Mutations in a minibinder against a Terrabacteria nitroreductase

The binder covered a surface of the target, a nitroreductase from the Terrabacteria group, made largely of loops bordered by short pieces of strand and helix. One side was rich in lysine and arginine, while the other held a run of small residues and the target's N-terminus.

Target sequence: MLYGAEHVKAYEDSDGETGYDWGDQGAKILILTTVGRKSGEQRKNPLIFREVEGGYAIVSSNGGAPSHPAWHHNLLADPNVKVQIKGDRFAARARVATAEERAKIWPQMVEVWPDYDTYTTRTDREIPIVILERA

Starting sequence of the 91-residue binder: SFEKAYKTPGARRAFRERMEDKLEELEDSYLELKFQHPDALTEEIVERMDSMLQFMKNLLNSIKDPADFRELYESMKKFRRKLVKLYAKVI

Backbone model:
């Protein structure tokens, strides 16, 4: 199984031929690049996404851990991010989905990754959805 | 070098910030494994990994000299190696 930086490298080197398809329920991966809020260095994460109205949705699940992942905090501090979907590389602006957007999008994310519902049972925090809009 | 990183307040801050970012990424990877695959880790392994993580966080917040930077870096490498081995078992 590919982990973190190994997944990113394989994905980047192959324009997603390796690492784009994930699991057996149709999940697809993008590479998110955020600016480390403390160091200013670029940080890359492979994330499940879906195309939605206005952009691409990702989930700040961290596997159901009680805190948001570091990349979530990074994009709150600097919402100017970079995205790669297969061979397509573009600048984007990140924002946290509204409550109305989240209610609409959450079922769409569960369709391709049912474990998102399981993760909500493991934590008291509401797991956010982030929308990435092409800049 | 750790000596150069400690030489000025600016260099110390920059190095500390880089280490803090790297530690957060290690923590995220560990937490993902722990919460996504709770049956894959024994209680003993969880206690050891939690303790190593807390030690590194405490060290990061109490850096007094270049040797502390070196110890933090080496501890993070050790933690990463253990984490890679644990992920290999989950498949």
């Amino acid at each position: 199984m590919l982990y973190g930086a190994e997944h990113v490298k394989a994905y980047e080197d192959s324009d997603g031929e390796t690492g784009y398809d994930w699991g057996d329920q149709g999940a697809k991966i993008l590479i998110l690049t955020t600016v480390g809020r403390k160091s200013g260095e670029q940080r890359k994460n492979p994330l499940i996404f879906r195309e939605v109205e206005g952009g691409y949705a990702i989930v700040s699940s961290n596997g159901g851990a009680p805190s948001h992942p570091a990349w979530h905090h990074n994009l709150l501090a600097d919402p100017n991010v970079k995205v790669q979907i297969k061979g397509d590389r573009f600048a984007a602006r990140a924002r946290v989905a509204t409550a109305e957007e989240r209610a609409k999008i959450w079922p769409q994310m569960v369709e391709v990754w049912p474990d998102y519902d399981t993760y909500t049972t493991r934590t008291d925090r509401e797991i956010p959805i982030v929308i990435l809009e092409r800049a | 070098s750790f000596e150069k990183a400690y030489k000025t307040p600016g260099a110390r801050r920059a190095f500390r910030e880089r280490m803090e970012d790297k530690l957060e990424e290690l923590e995220d990877s560990y937490l993902e494994l722990k919460f996504q695959h709770p049956d894959a880790l024994t209680e003993e392994i969880v206690e050891r990994m939690d303790s190593m993580l807390q030690f590194m966080k405490n060290l990061l917040n109490s850096i007094k000299d270049p040797a502390d930077f070196r110890e933090l870096y080496e501890s993070m490498k050790k933690f990463r190696r253990k984490l890679v081995k644990l992920y290999a078992k989950v498949i």

The binder laid its second helix across this surface, with its fourth helix reaching the N-terminus. All structures and outcomes were computed rather than measured, with each mutation judged by a model's rating of the interface. Each design was made from, and compared with, the best one so far, called the template. Mutations always refer to binder residues.

Design 1. Y87F removed the hydroxyl from a fourth-helix tyrosine that rested against target Y3. The design ranked about level with the template and was not kept. Phenylalanine made the same contact, which suggested that the ring was sufficient here.

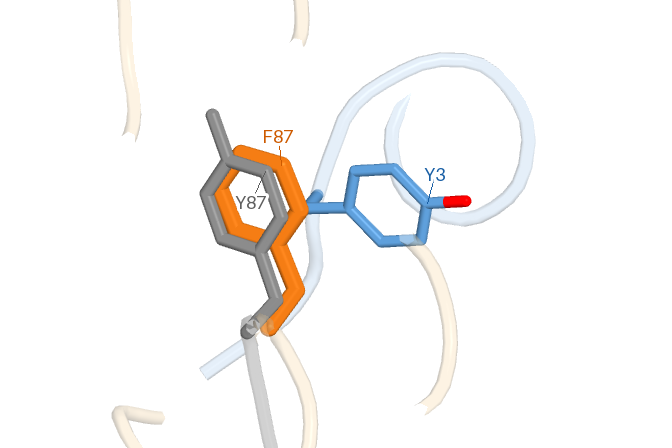
Y87F is shown beside target Y3, with the old side chain gray, the new one orange and target residues blue, as in all the close-ups. Dashes in these pictures mark polar contacts in a single prediction; some don't hold up in repeat predictions, and the text doesn't count them.

Design 2. F35Y+I91F changed a second-helix phenylalanine, which lay on target G64, A65 and P66 and hydrogen-bonded through its backbone to target R122, along with the terminal isoleucine touching target M1. The predicted effect was positive, and the pair entered the template. Both new residues kept their predecessors' partners. The contacts therefore did not explain the gain, and neither mutation could be credited alone.

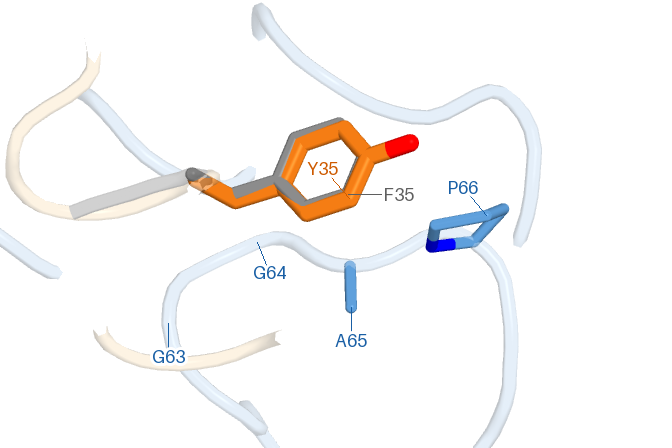
F35Y is shown with target G63, G64, A65 and P66.

Design 3. E25R+L83M replaced a second-helix glutamate salt-bridged to target R43 and a fourth-helix leucine in contact with target Y3. This design scored far below the template and was dropped. The model could not place it reliably on the target. Turning an acid into a base beside R43 was the likelier cause, since it would exchange attraction for repulsion, but L83M was not tested separately.

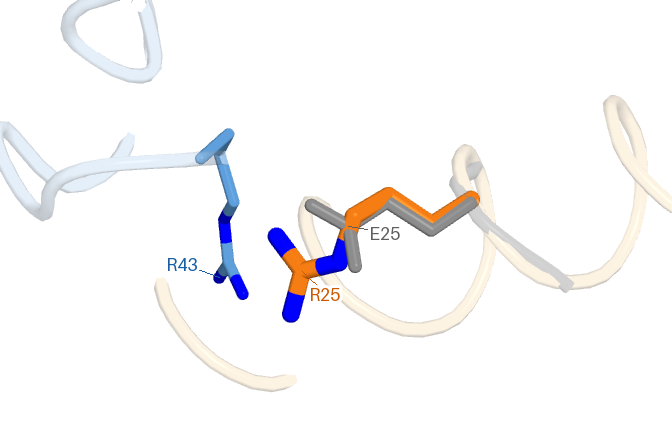
E25R, laid onto the template's pose, is shown with target R43.

Design 4. R18L+R80F exchanged two arginines for hydrophobic residues. Binder R18, in the second helix, formed a salt bridge with target E41, while R80, in the fourth, only grazed target Y3. The combination was computed to be strongly unfavorable and was discarded. No dependable binding mode emerged. Losing the charge pair or adding exposed hydrophobic surface might have been responsible, and the two mutations could not be told apart.

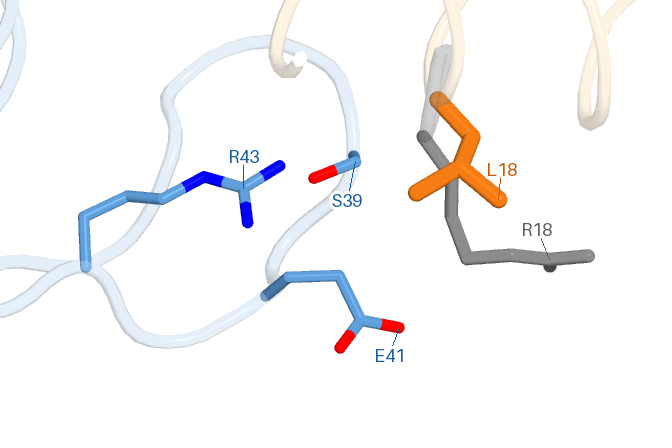
R18L is shown with target S39, E41 and R43.

Design 5. E20A shortened a second-helix glutamate that lay along target K38 and paired with its charge. It ranked worse, so the template kept E20. Alanine hardly reached the lysine, and a new contact between binder E24 and target A70 apparently did not compensate. Either the lost charge or the lost reach could have accounted for this.

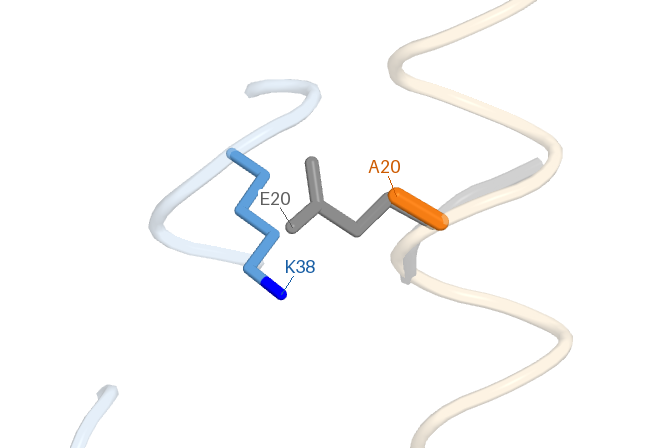
E20A is shown with target K38.

Design 6. D28W put tryptophan in the middle of the second helix, where aspartate touched target P69 and hydrogen-bonded to target N62 and the backbone of A70. The predicted effect was strongly negative, and the mutation was rejected. The complex had no well-defined arrangement. A bulky ring probably could not fit against this backbone or accept hydrogen bonds as the small carboxylate had.

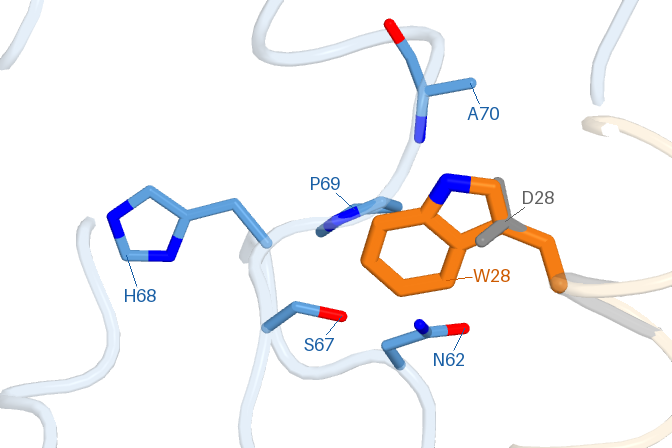
D28W, laid onto the template's pose, is shown with target N62, S67, H68, P69 and A70.

Design 7. E20N placed a neutral amide at the position salt-bridged to target K38. The design scored below the template and was set aside. Asparagine still leaned on the lysine but could not pair with its charge. Together with E20A, this suggested that contact alone was insufficient and that the negative charge mattered.

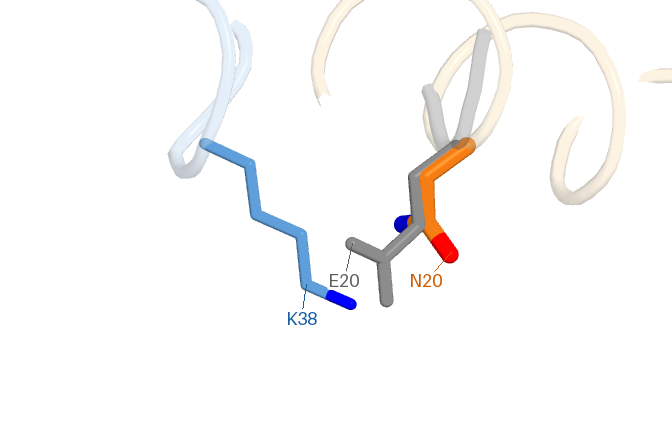
E20N is shown with target K38.

Design 8. E32F replaced a second-helix glutamate that only brushed target N62 and G63. It was computed to be favorable and became part of the template. The ring settled against both residues, probably because a glycine-rich loop leaves flat backbone exposed for an aromatic face to cover. Binder D28 now bonded to target N62 through its backbone instead of its side chain, and binder Q36 gained a hydrogen bond to target D115. The salt bridges from binder R18 to target E41 and from binder E24 to target K38 disappeared, so neither seemed indispensable.

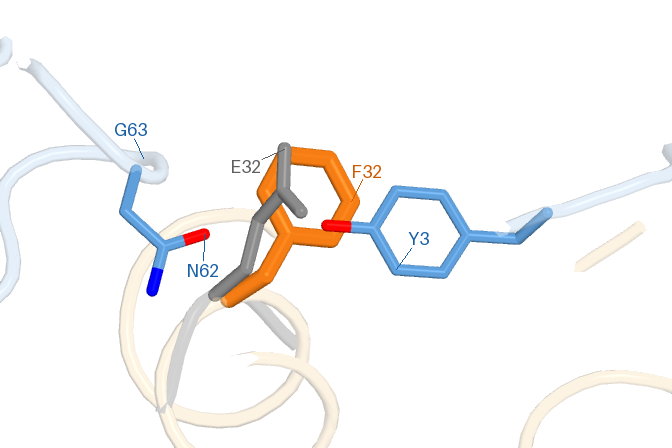
E32F is shown with target Y3, N62 and G63.

Design 9. D28Q lengthened and neutralized the aspartate that sat on target P69, with hydrogen bonds to target N62 and the backbone of A70. The design ranked far worse and was not carried forward. Its placement on the target was uncertain. Since polar glutamine fared as poorly as tryptophan, the site appeared to need aspartate's short reach, its charge, or both.

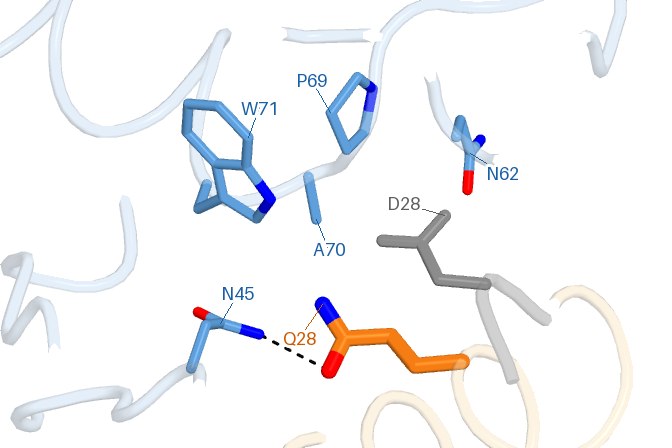
D28Q is shown with target N45, N62, P69, A70 and W71.

Design 10. Y35D substituted a small acid for the ring covering target G64, A65 and P66, at the position whose backbone bonded to target R122. It scored well below the template, which retained Y35. The model found no convincing complex. Phenylalanine and tyrosine had both covered this loop, so the large drop likely came from removing that cover and putting a charge against a mostly nonpolar patch.

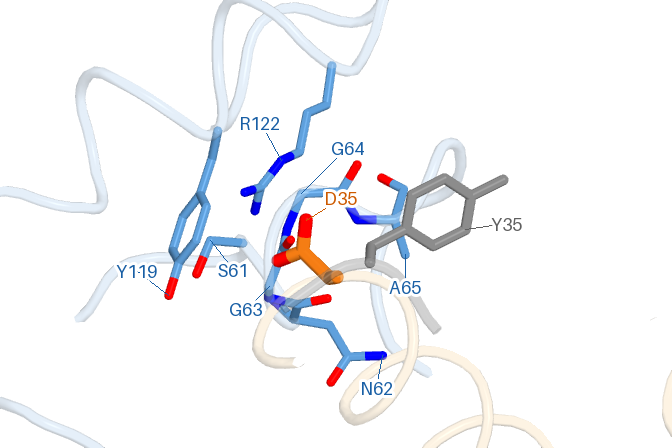
Y35D, laid onto the template's pose, is shown with target S61, N62, G63, G64, A65, Y119 and R122.

Design 11. Q36G removed the side chain at the end of the second helix, a glutamine that hydrogen-bonded to target D115 and Y119 and rested on the latter. The design ranked better and became the template. Glycine formed a backbone-to-backbone hydrogen bond with target G63. Elsewhere, binder P38 met target R122, binder V84 met target Y3, and binder E24 regained its salt bridge to target K38, while binder D21 lost its own to target R43. Having no side chain probably let the helix end sit closer, outweighing the glutamine's bonds.

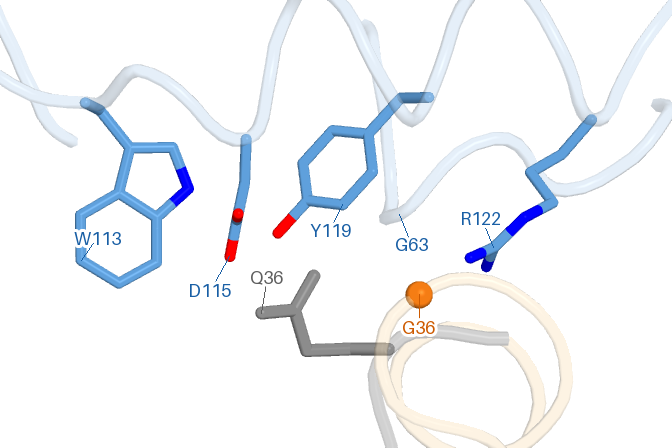
Q36G is shown with target G63, W113, D115, Y119 and R122.

Design 12. G36Y placed a large ring where glycine's backbone had bonded to target G63. The mutation was computed to be highly unfavorable, and glycine stayed. Tyrosine did contact target W113 and Y119, but the bond to G63 was gone, as was the backbone bond from binder D28 to target N62. The order of glycine, then glutamine, then tyrosine suggested that bulk here held the helix away from the loop.

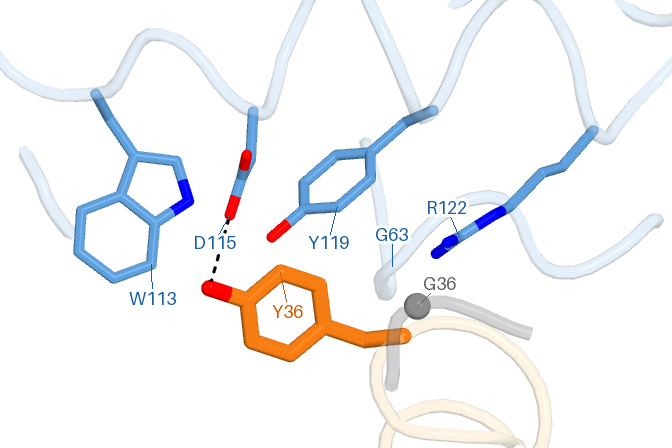
G36Y is shown with target G63, W113, D115, Y119 and R122.

Design 13. E17G+E24D trimmed two second-helix glutamates. Binder E17 lay against target K38 and S39, and binder E24 formed salt bridges with target R37 and K38. The predicted effect was neutral, leaving the template unchanged. Glycine kept only marginal contact, and aspartate paired with K38 but no longer with R37. Binder D21 gained contact with target G36 and K38, including a hydrogen bond to the lysine's backbone, which may have offset those losses.

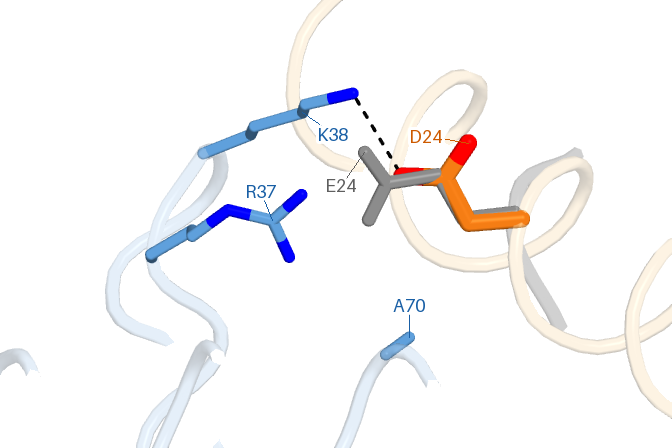
E24D is shown with target R37, K38 and A70.

Design 14. H37Y altered the loop just after the second helix, where histidine hydrogen-bonded to target Y119. This design scored above the template and replaced it. Tyrosine kept a bond to Y119, added one to target D115 and packed against both. Its longer ring and terminal hydroxyl seemed well suited to reaching a target helix that offered both an aromatic surface and a carboxylate.

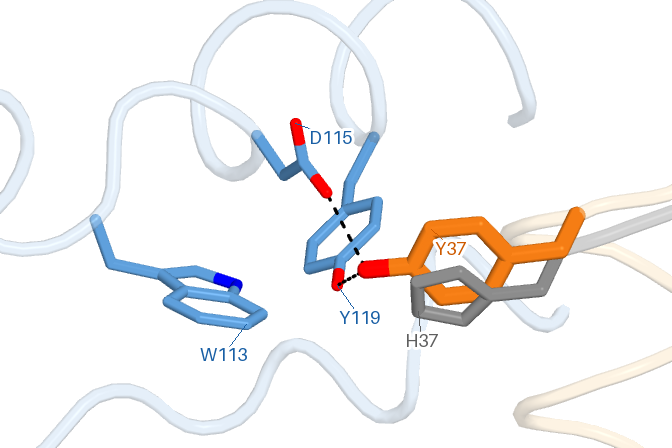
H37Y is shown with target W113, D115 and Y119.

Design 15. E17G, this time alone, removed the side chain lying against target K38 and S39. The ranking was essentially unchanged, and the template kept E17. Glycine again scarcely touched either residue. Unlike binder E20, this glutamate had made no salt bridge, which may explain why it contributed little.

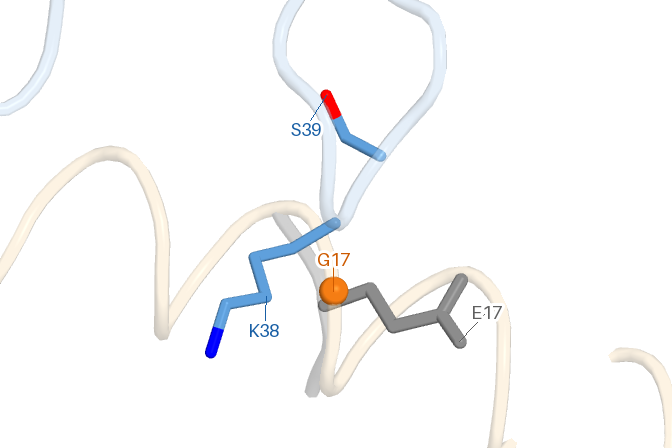
E17G is shown with target K38 and S39.

Design 16. R80D reversed the charge of the fourth-helix arginine at the fringe of target Y3. It scored about the same as the template and was not adopted. Aspartate hydrogen-bonded to Y3, and binder S29 and L83 also made contact with that tyrosine. These additions brought no clear benefit, suggesting that this edge of the interface had little to gain from them.

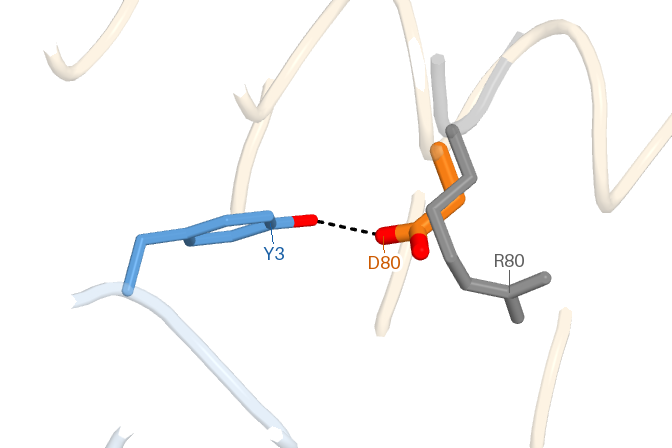
R80D is shown with target Y3.

The best design overall was design 14, carrying F35Y+I91F+E32F+Q36G+H37Y. It ranked far better than the starting binder, and its interface was predicted with confidence.

Final sequence: SFEKAYKTPGARRAFRERMEDKLEELEDSYLFLKYGYPDALTEEIVERMDSMLQFMKNLLNSIKDPADFRELYESMKKFRRKLVKLYAKVF

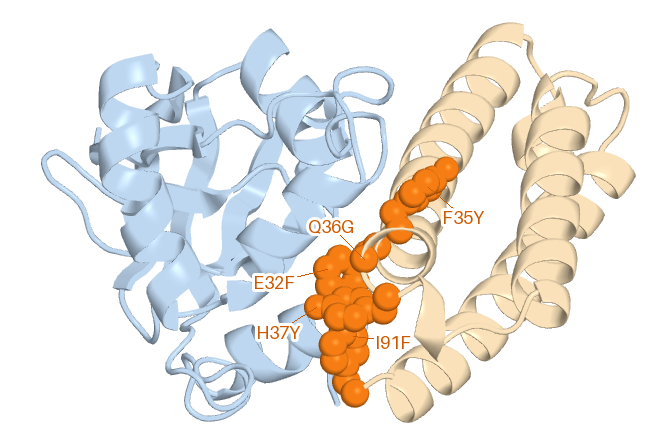
The whole final complex is shown with the target pale blue, the binder pale orange and the side chains that differ from the start as orange spheres.

The predictions favored a binder that fitted closely over the target loop from N62 to P66. That meant aromatic rings at binder positions 32 and 35, glycine at 36 to allow a backbone bond to target G63, and tyrosine at 37 to reach target D115 and Y119. They also favored aspartate at binder position 28, beside target P69 and the backbone of A70.

Along the target's basic patch of R37, K38 and R43, the predictions favored acidic side chains. The evidence was clearest for binder E20, while the case for E25 rested on a double mutation, as did that for keeping R18 opposite target E41. Binder D21 bonded to target S39 in both the starting and final designs but was never varied. There was more latitude at binder position 17, at 24 for a shorter acid, and near target Y3, where aspartate at 80 and either phenylalanine or tyrosine at 87 were tolerated. The changes to avoid, by these predictions, were neutralizing position 20, enlarging position 28, replacing the ring at 35 with an acid, adding bulk at 36 and, less certainly, placing a positive charge opposite target R43.